# Mutating a helical minibinder against a BlaI/MecI/CopY family regulator

The starting design was a 73-residue minibinder with two helices, lying against helices in the C-terminal part of its target, a BlaI/MecI/CopY family transcriptional regulator from Actinomycetota.

Target sequence: MPSSTSATVPRRPPRRSSPVPHSTSAPRLGDLERVVMERLWEAGATDGATVREVHEALEKHREIAYTTVMTVLDRLAKKELVTREREGRAWRYYPADTREAMTAQSMRRTMDDMDLTDRRAALLHFLDGASSAEIDDLKAALAEVEARAGNGEETARRLRDRLRR

Starting binder sequence: SSDEEGLEAYRRSVEGALAFVEDLREAALELREEIRRARGRGREAREKEARLERFARFLRRWARRYRRMLRNL

This is the structural model for those sequences.
Amino acid sequence: MPSSTSATVPRRPPRRSSPVPHSTSAPRLGDLERVVMERLWEAGATDGATVREVHEALEKHREIAYTTVMTVLDRLAKKELVTREREGRAWRYYPADTREAMTAQSMRRTMDDMDLTDRRAALLHFLDGASSAEIDDLKAALAEVEARAGNGEETARRLRDRLRR
Amino acid sequence: SSDEEGLEAYRRSVEGALAFVEDLREAALELREEIRRARGRGREAREKEARLERFARFLRRWARRYRRMLRNL
Repeated sequence: MPSSTSATVPRRPPRRSSPVPHSTSAPRLGDLERVVMERLWEAGATDGATVREVHEALEKHREIAYTTVMTVLDRLAKKELVTREREGRAWRYYPADTREAMTAQSMRRTMDDMDLTDRRAALLHFLDGASSAEIDDLKAALAEVEARAGNGEETARRLRDRLRR
Repeated sequence: SSDEEGLEAYRRSVEGALAFVEDLREAALELREEIRRARGRGREAREKEARLERFARFLRRWARRYRRMLRNL
């Protein structure tokens, strides 16, 4: 039995950046999480879907338990990829945004969690490798974020006016 | 008060979007300047330079819109 118990101290590269958080949602959506999100994007922000409705839609194409769908939707809600509203005794789930907008917001949240050096490197890397289509997707996502900010502007002005009375 | 909290949450949201757009614009301009410094590059490099310039102009317009929203609060 060979005995090779001597371990050298691992060499640490001097330029190693901080690890990327594991909770980055876009590149780490599991297979089921992606399938559920696609169903919600098909239903749209107006209609949404209950656990039963998502389960019924997915059951046509794969074996999946109702409780599995419920667990995935709850996890997506904790990741802020879906929102939900009470509808009687059930929850109705909505995608938090379009696919394009959620990609941009996920990138922004990940970057807000990074130190400044990592954030700059990530933005440069993305831009260096981005296709024209990826840039167009990002533009569309930014336009949706701006539209939402514009929709909230009137509410914010009403709050300001109440505070000034 | 909850009105103060709501207004401040909206302001922070717009400030965050502005900061992200400005960071992205600065990265695009930095990369464009790296390409320009490598004079004599082929067609792909010139096309990428132009794409980054157009993208930076797009981001500048959105930064102006966000700044206007903040001024109007």

On the binder's first helix, Asp3, Glu4, Leu7 and Tyr10 met the target between Ala149 and Leu163. Further along, binder Phe20, Leu24, Ala27 and Leu31 covered target leucines 123, 124, 127, 138 and 142, while binder Asp23 and Glu30 paired with target Arg119 and Arg120. The second helix laid Phe55, Phe58, Trp62 and Tyr66 along the target from Ile135 to Glu146.

All structures and changes in binding were computed, and none was checked by experiment. Each mutant was made from the best design so far, called the template, and compared with it.

## 1. Ala17Asn

When Ala17Asn was tried, predicted binding rose sharply. The alanine had only grazed target Arg108, and the asparagine brushed Val145 and Ala149 as well. A longer, polar side chain plausibly suited the neighborhood of an arginine, although such light contacts did not explain the size of the gain. This mutant became the template.

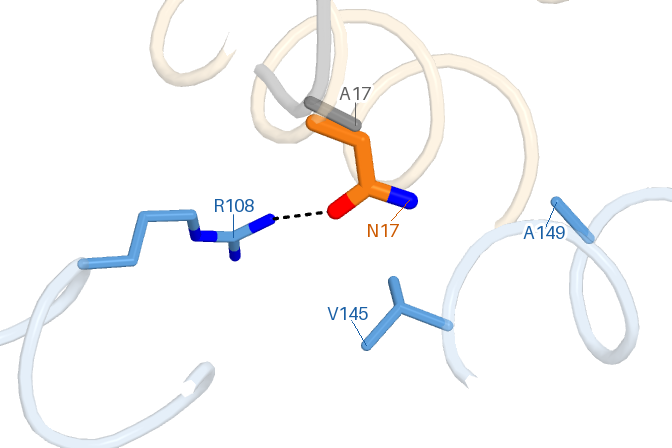
Ala17Asn, with the old side chain in gray, the new one in orange, and target Arg108, Val145 and Ala149 in blue. These views use one predicted model apiece and draw its polar contacts as dashes; the text follows the consensus of the predictions, so the two can differ.

## 2. Tyr10Leu

Carrying Tyr10Leu, the modelled complex appeared far less stable than the template. The tyrosine had rested against target Ala149, Gly152 and Ala156 and hydrogen-bonded to the backbone of Ala149, whereas leucine reached only Gly152. Binder Asp3 also lost its salt bridge to target Arg162, and binder Glu4 its contact with target Leu163. Small residues leave a flat patch on a helix, which a ring probably covered better than a branched chain. Tyr10 was retained.

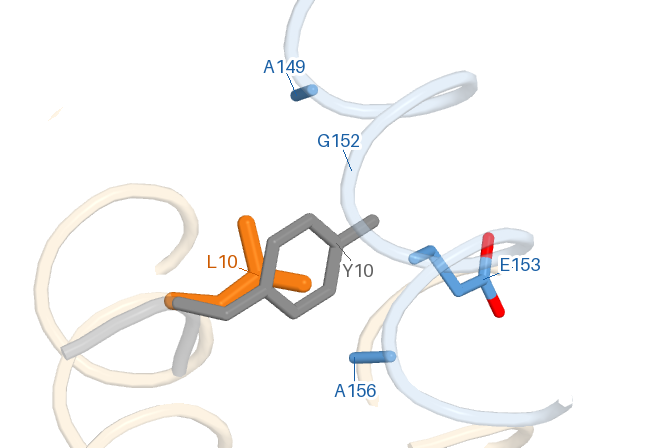
Tyr10Leu beside target Ala149, Gly152, Glu153 and Ala156.

## 3. Leu31Phe

With Leu31Phe, the binder was expected to hold the target much less avidly. Leucine had fitted against target Leu127 and Asp128, but the mutant could not be placed reliably, so its contacts were unknown. The rigid ring may have been too large for the space. The mutation was discarded.

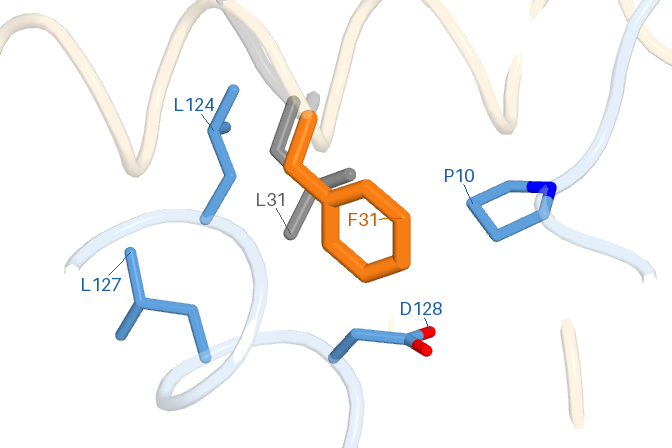
Leu31Phe with target Leu124, Leu127 and Asp128.

## 4. Asp3Arg

The Asp3Arg mutation was computed to be strongly detrimental. Aspartate had formed a salt bridge with target Arg162 while touching Leu159 and Leu163. No dependable arrangement emerged for the arginine, but reversing the charge would be expected to turn attraction to Arg162 into repulsion. The template kept its aspartate.

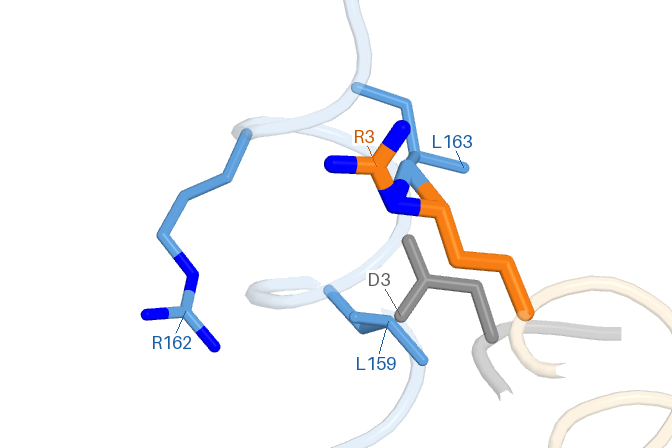
Asp3Arg near target Leu159, Arg162 and Leu163.

## 5. Asp23Ser

Applying Asp23Ser left predicted binding about level. The salt bridge to target Arg119 gave way to glancing contacts with Arg119 and Leu123. Ion pairs exposed to water often yield little net energy, which may have been true here. Unlike the mutation at position 3, this one removed a charge without introducing the opposite one. It was not carried forward.

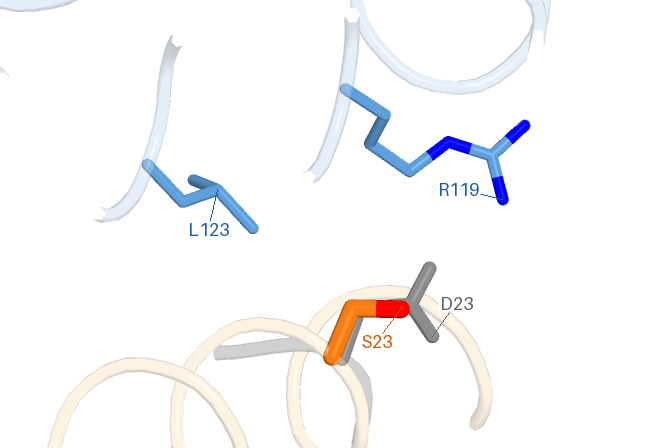
Asp23Ser alongside target Arg119 and Leu123.

## 6. Ala27Val

On trying Ala27Val, binding held roughly steady in the model. Valine kept the alanine's contacts with target Leu123 and Leu124 and added Leu127. Binder Leu31 now reached target Leu124 and binder Arg51 reached target Ile135, while binder Glu30 lost its contact with Leu124. The patch apparently accommodated two extra methyl groups without profiting from them, and the template was unchanged.

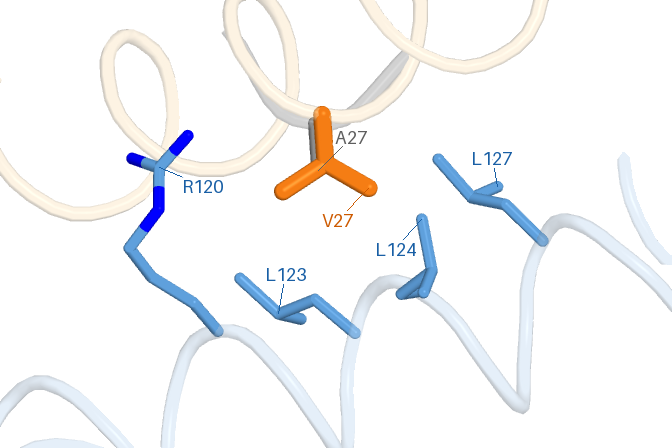
Ala27Val among target Arg120, Leu123, Leu124 and Leu127.

## 7. Val21Trp

The complex carrying Val21Trp was predicted to be much less stable than the template. Valine had made only marginal contact with target Leu142, and the tryptophan's position remained uncertain. A lightly touching residue need not have free space around it, and the bulky indole may have crowded either the target or the binder's own helices. Valine stayed.

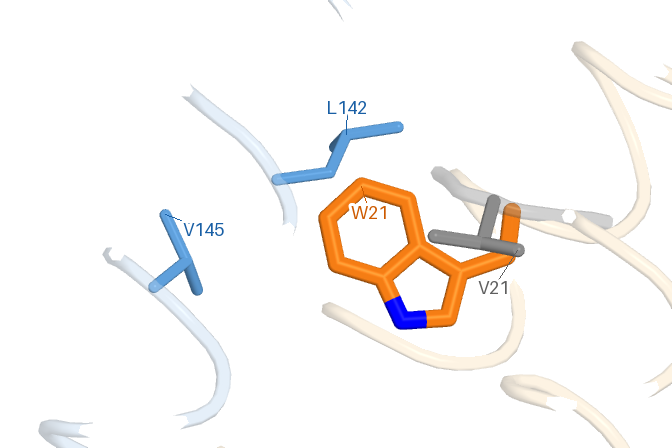
Val21Trp next to target Leu142 and Val145.

## 8. Arg65His

With Arg65His, the binder was predicted to bind less avidly. In the template, this second-helix arginine lay against target Glu146 and formed a salt bridge with it. Histidine preserved the contact but offered a hydrogen bond in place of the ion pair. Being shorter and mostly uncharged, it was probably a poorer partner for the carboxylate. The mutant was set aside.

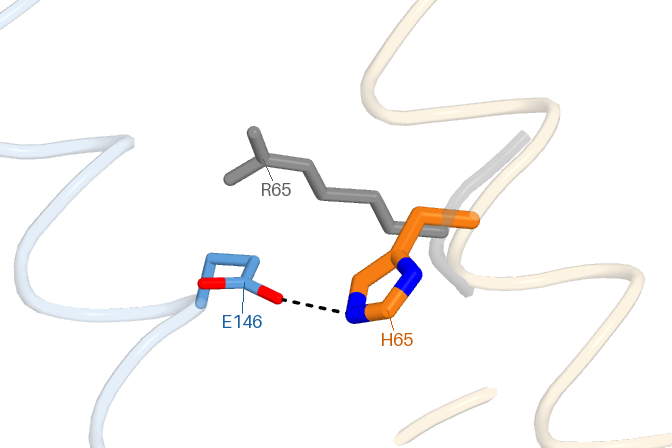
Arg65His and target Glu146.

## 9. Phe20His

The computed verdict on Phe20His was severely unfavorable. The template's phenylalanine sat among target Met107, Arg108, Met111 and Leu142, a largely nonpolar group. The mutant gave no trustworthy structure to compare, but burying a polar imidazole there would presumably cost hydrogen bonds to water and weaken hydrophobic packing. Phe20 was kept.

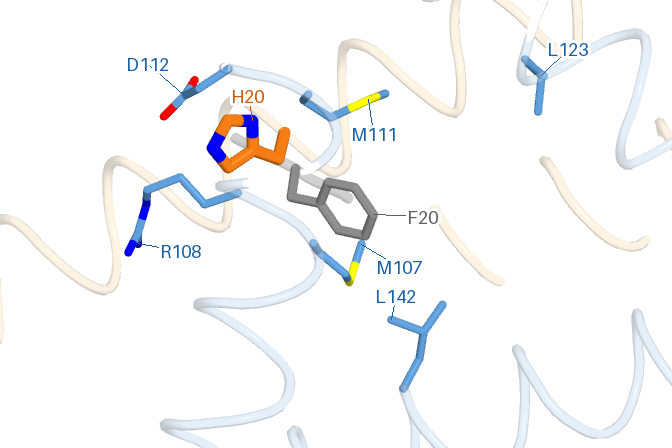
Phe20His with target Met107, Arg108, Met111, Asp112, Leu123 and Leu142.

## 10. Phe55Leu

When Phe55Leu was applied, expected binding stayed essentially flat. From the second helix, phenylalanine had touched target Leu127, Ile135, Leu138 and Lys139, whereas leucine retained only Ile135 and Lys139. A smaller hydrophobic side chain therefore seemed sufficient here. Since it brought no advantage, it was not adopted.

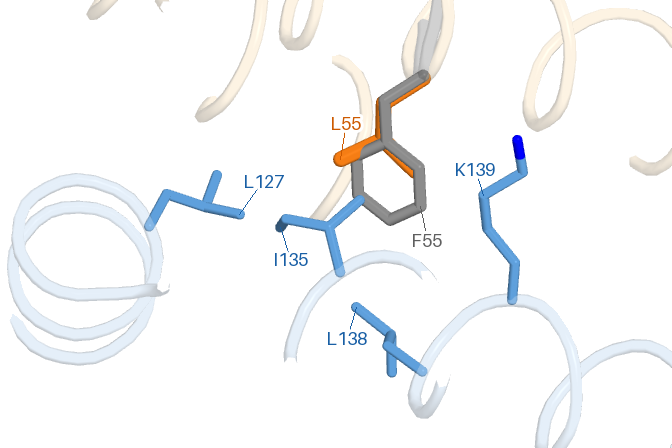
Phe55Leu beside target Leu127, Ile135, Leu138 and Lys139.

## 11. Glu34Arg

Glu34Arg was tried, and modelled binding rose. The first-helix glutamate had no persistent contact with the target, but arginine leaned on target Leu124, presumably through its long aliphatic stem. Nearby, target Arg120 exchanged its salt bridge with binder Glu30 for one with binder Asp23 and gained contact with binder Glu26. Binder Leu24 also met target Leu123. The benefit could have come from the direct contact, this rearrangement or both. The template became Ala17Asn+Glu34Arg.

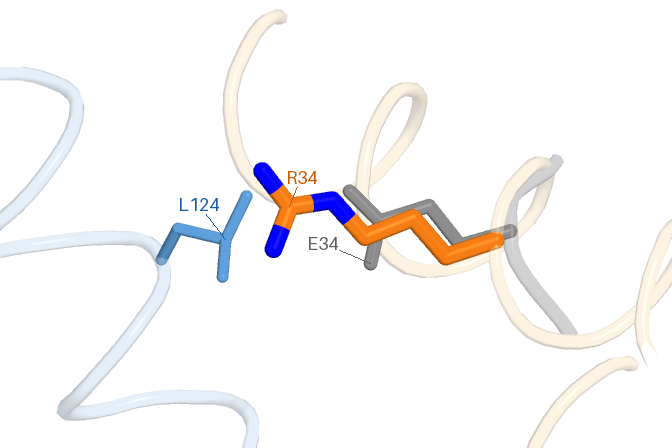
Glu34Arg near target Leu124.

## 12. Ala45Ser

Bearing Ala45Ser, the computed complex appeared about as stable as the template. Neither side chain at this second-helix position engaged the target consistently, which probably explained the indifference. Binder Phe20 picked up a contact with target Met107, without evident benefit. Alanine was retained.

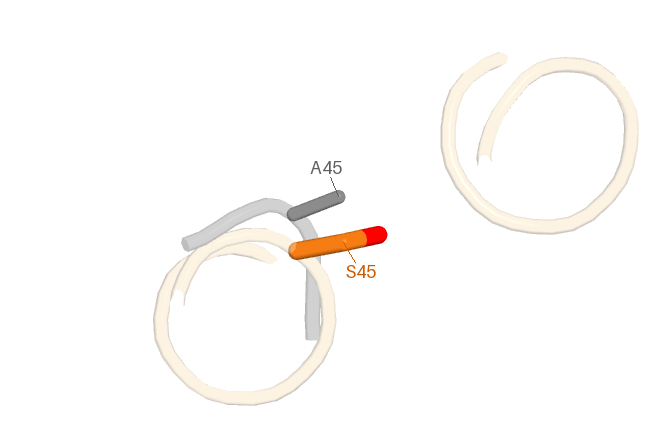
Ala45Ser, with no target residue close enough to be drawn.

## 13. Arg51Tyr

With Arg51Tyr, the binder was expected to bind much as before. Arginine had rested on target Ser132, while tyrosine hydrogen-bonded to target Asp136. One turn away, binder Lys48 lost its salt bridge to target Asp128 but gained hydrogen bonds to the target backbone at Leu127 and Ala130. These polar exchanges may have roughly cancelled, and the template stood.

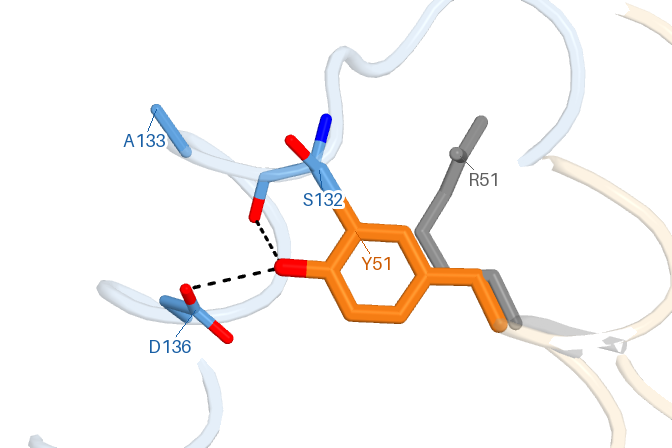
Arg51Tyr alongside target Ser132, Ala133 and Asp136.

## 14. Asn17Ala

The reversion Asn17Ala was predicted to be detrimental. In the current template, the asparagine hydrogen-bonded to target Arg108. Alanine merely skimmed Arg108 and Val145, and binder Phe20 lost its own contact with Arg108. This agreed with the first mutant and suggested that the amide helped hold the arginine against the phenyl ring. Asn17 remained.

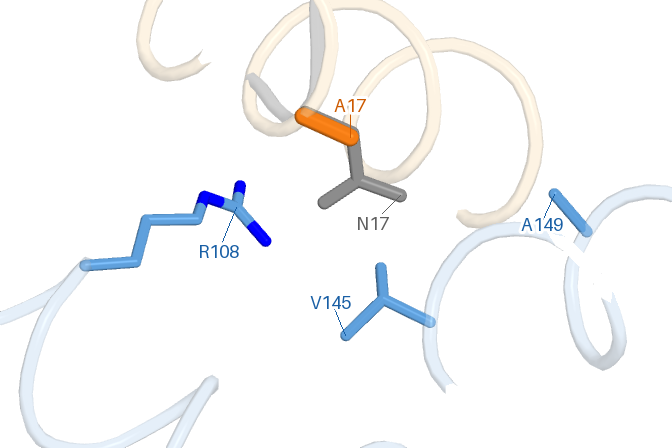
Asn17Ala with target Arg108, Val145 and Ala149.

## 15. Leu73Gln

Applying Leu73Gln lowered predicted binding. The backbone of this last binder residue, just beyond the second helix, had hydrogen-bonded to target Arg164. Glutamine bonded to target Arg160 instead, and the distant contact between binder Phe20 and target Arg108 disappeared. The terminus may have shifted unfavorably, but trading one hydrogen bond for another did not clearly explain the loss. Leucine was kept.

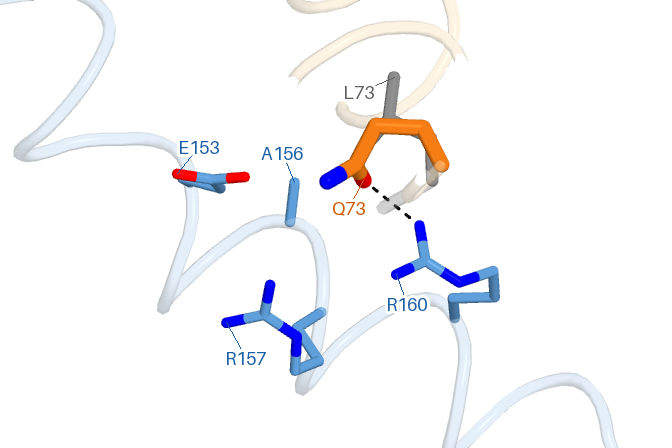
Leu73Gln near target Glu153, Ala156, Arg157 and Arg160.

## 16. Trp62Ala

When Trp62Ala was tried, computed binding rose. Tryptophan had lain across target Leu142, Ala143 and Glu146 and hydrogen-bonded to the backbone of Leu142, whereas alanine scarcely reached Glu146. Binder Met69 meanwhile exchanged contact with target Glu146 for Gly150. The lost contacts did not account for an improvement, though removing the indole may have let the second helix settle more comfortably. The mutation was kept.

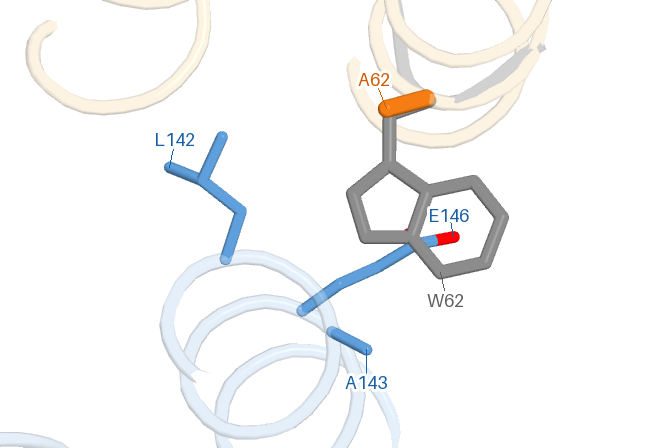
Trp62Ala beside target Leu142, Ala143 and Glu146.

## The final design and the target's preferences

The best design was Ala17Asn+Glu34Arg+Trp62Ala. It was predicted to bind far better than the starting design, and its interface was modelled with confidence.

Final binder sequence: SSDEEGLEAYRRSVEGNLAFVEDLREAALELRERIRRARGRGREAREKEARLERFARFLRRAARRYRRMLRNL

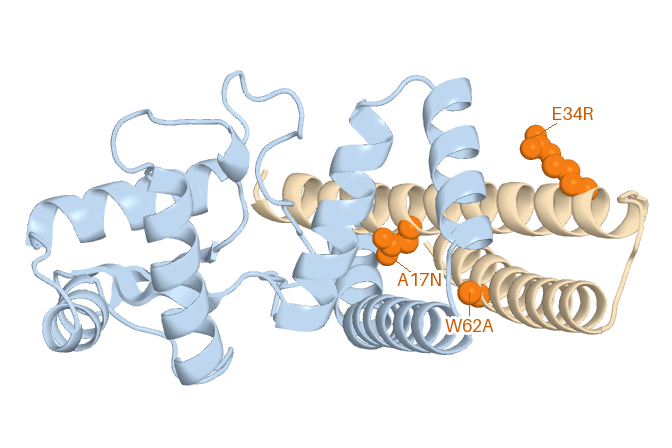
The final complex, with the target in pale blue, the binder in pale orange and the side chains of Ala17Asn+Glu34Arg+Trp62Ala as orange spheres.

The predictions favored a first helix with an acid at position 3 facing target Arg162, a tyrosine at 10 over the flat patch around target Gly152, and an amide at 17 beside target Arg108. For the target's nonpolar surface they favored phenylalanine at 20 and leucine at 31, extended by arginine at 34. In the rest of the binder they preferred alanine to tryptophan at 62, arginine at 65 opposite target Glu146, and leucine at 73.

Binder positions 23, 27, 45, 51 and 55 each tolerated the one substitution tried. The changes to avoid, by the same predictions, were above all bulky rings at 21 or 31, a polar ring at 20, loss of the tyrosine at 10 and a positive charge at 3.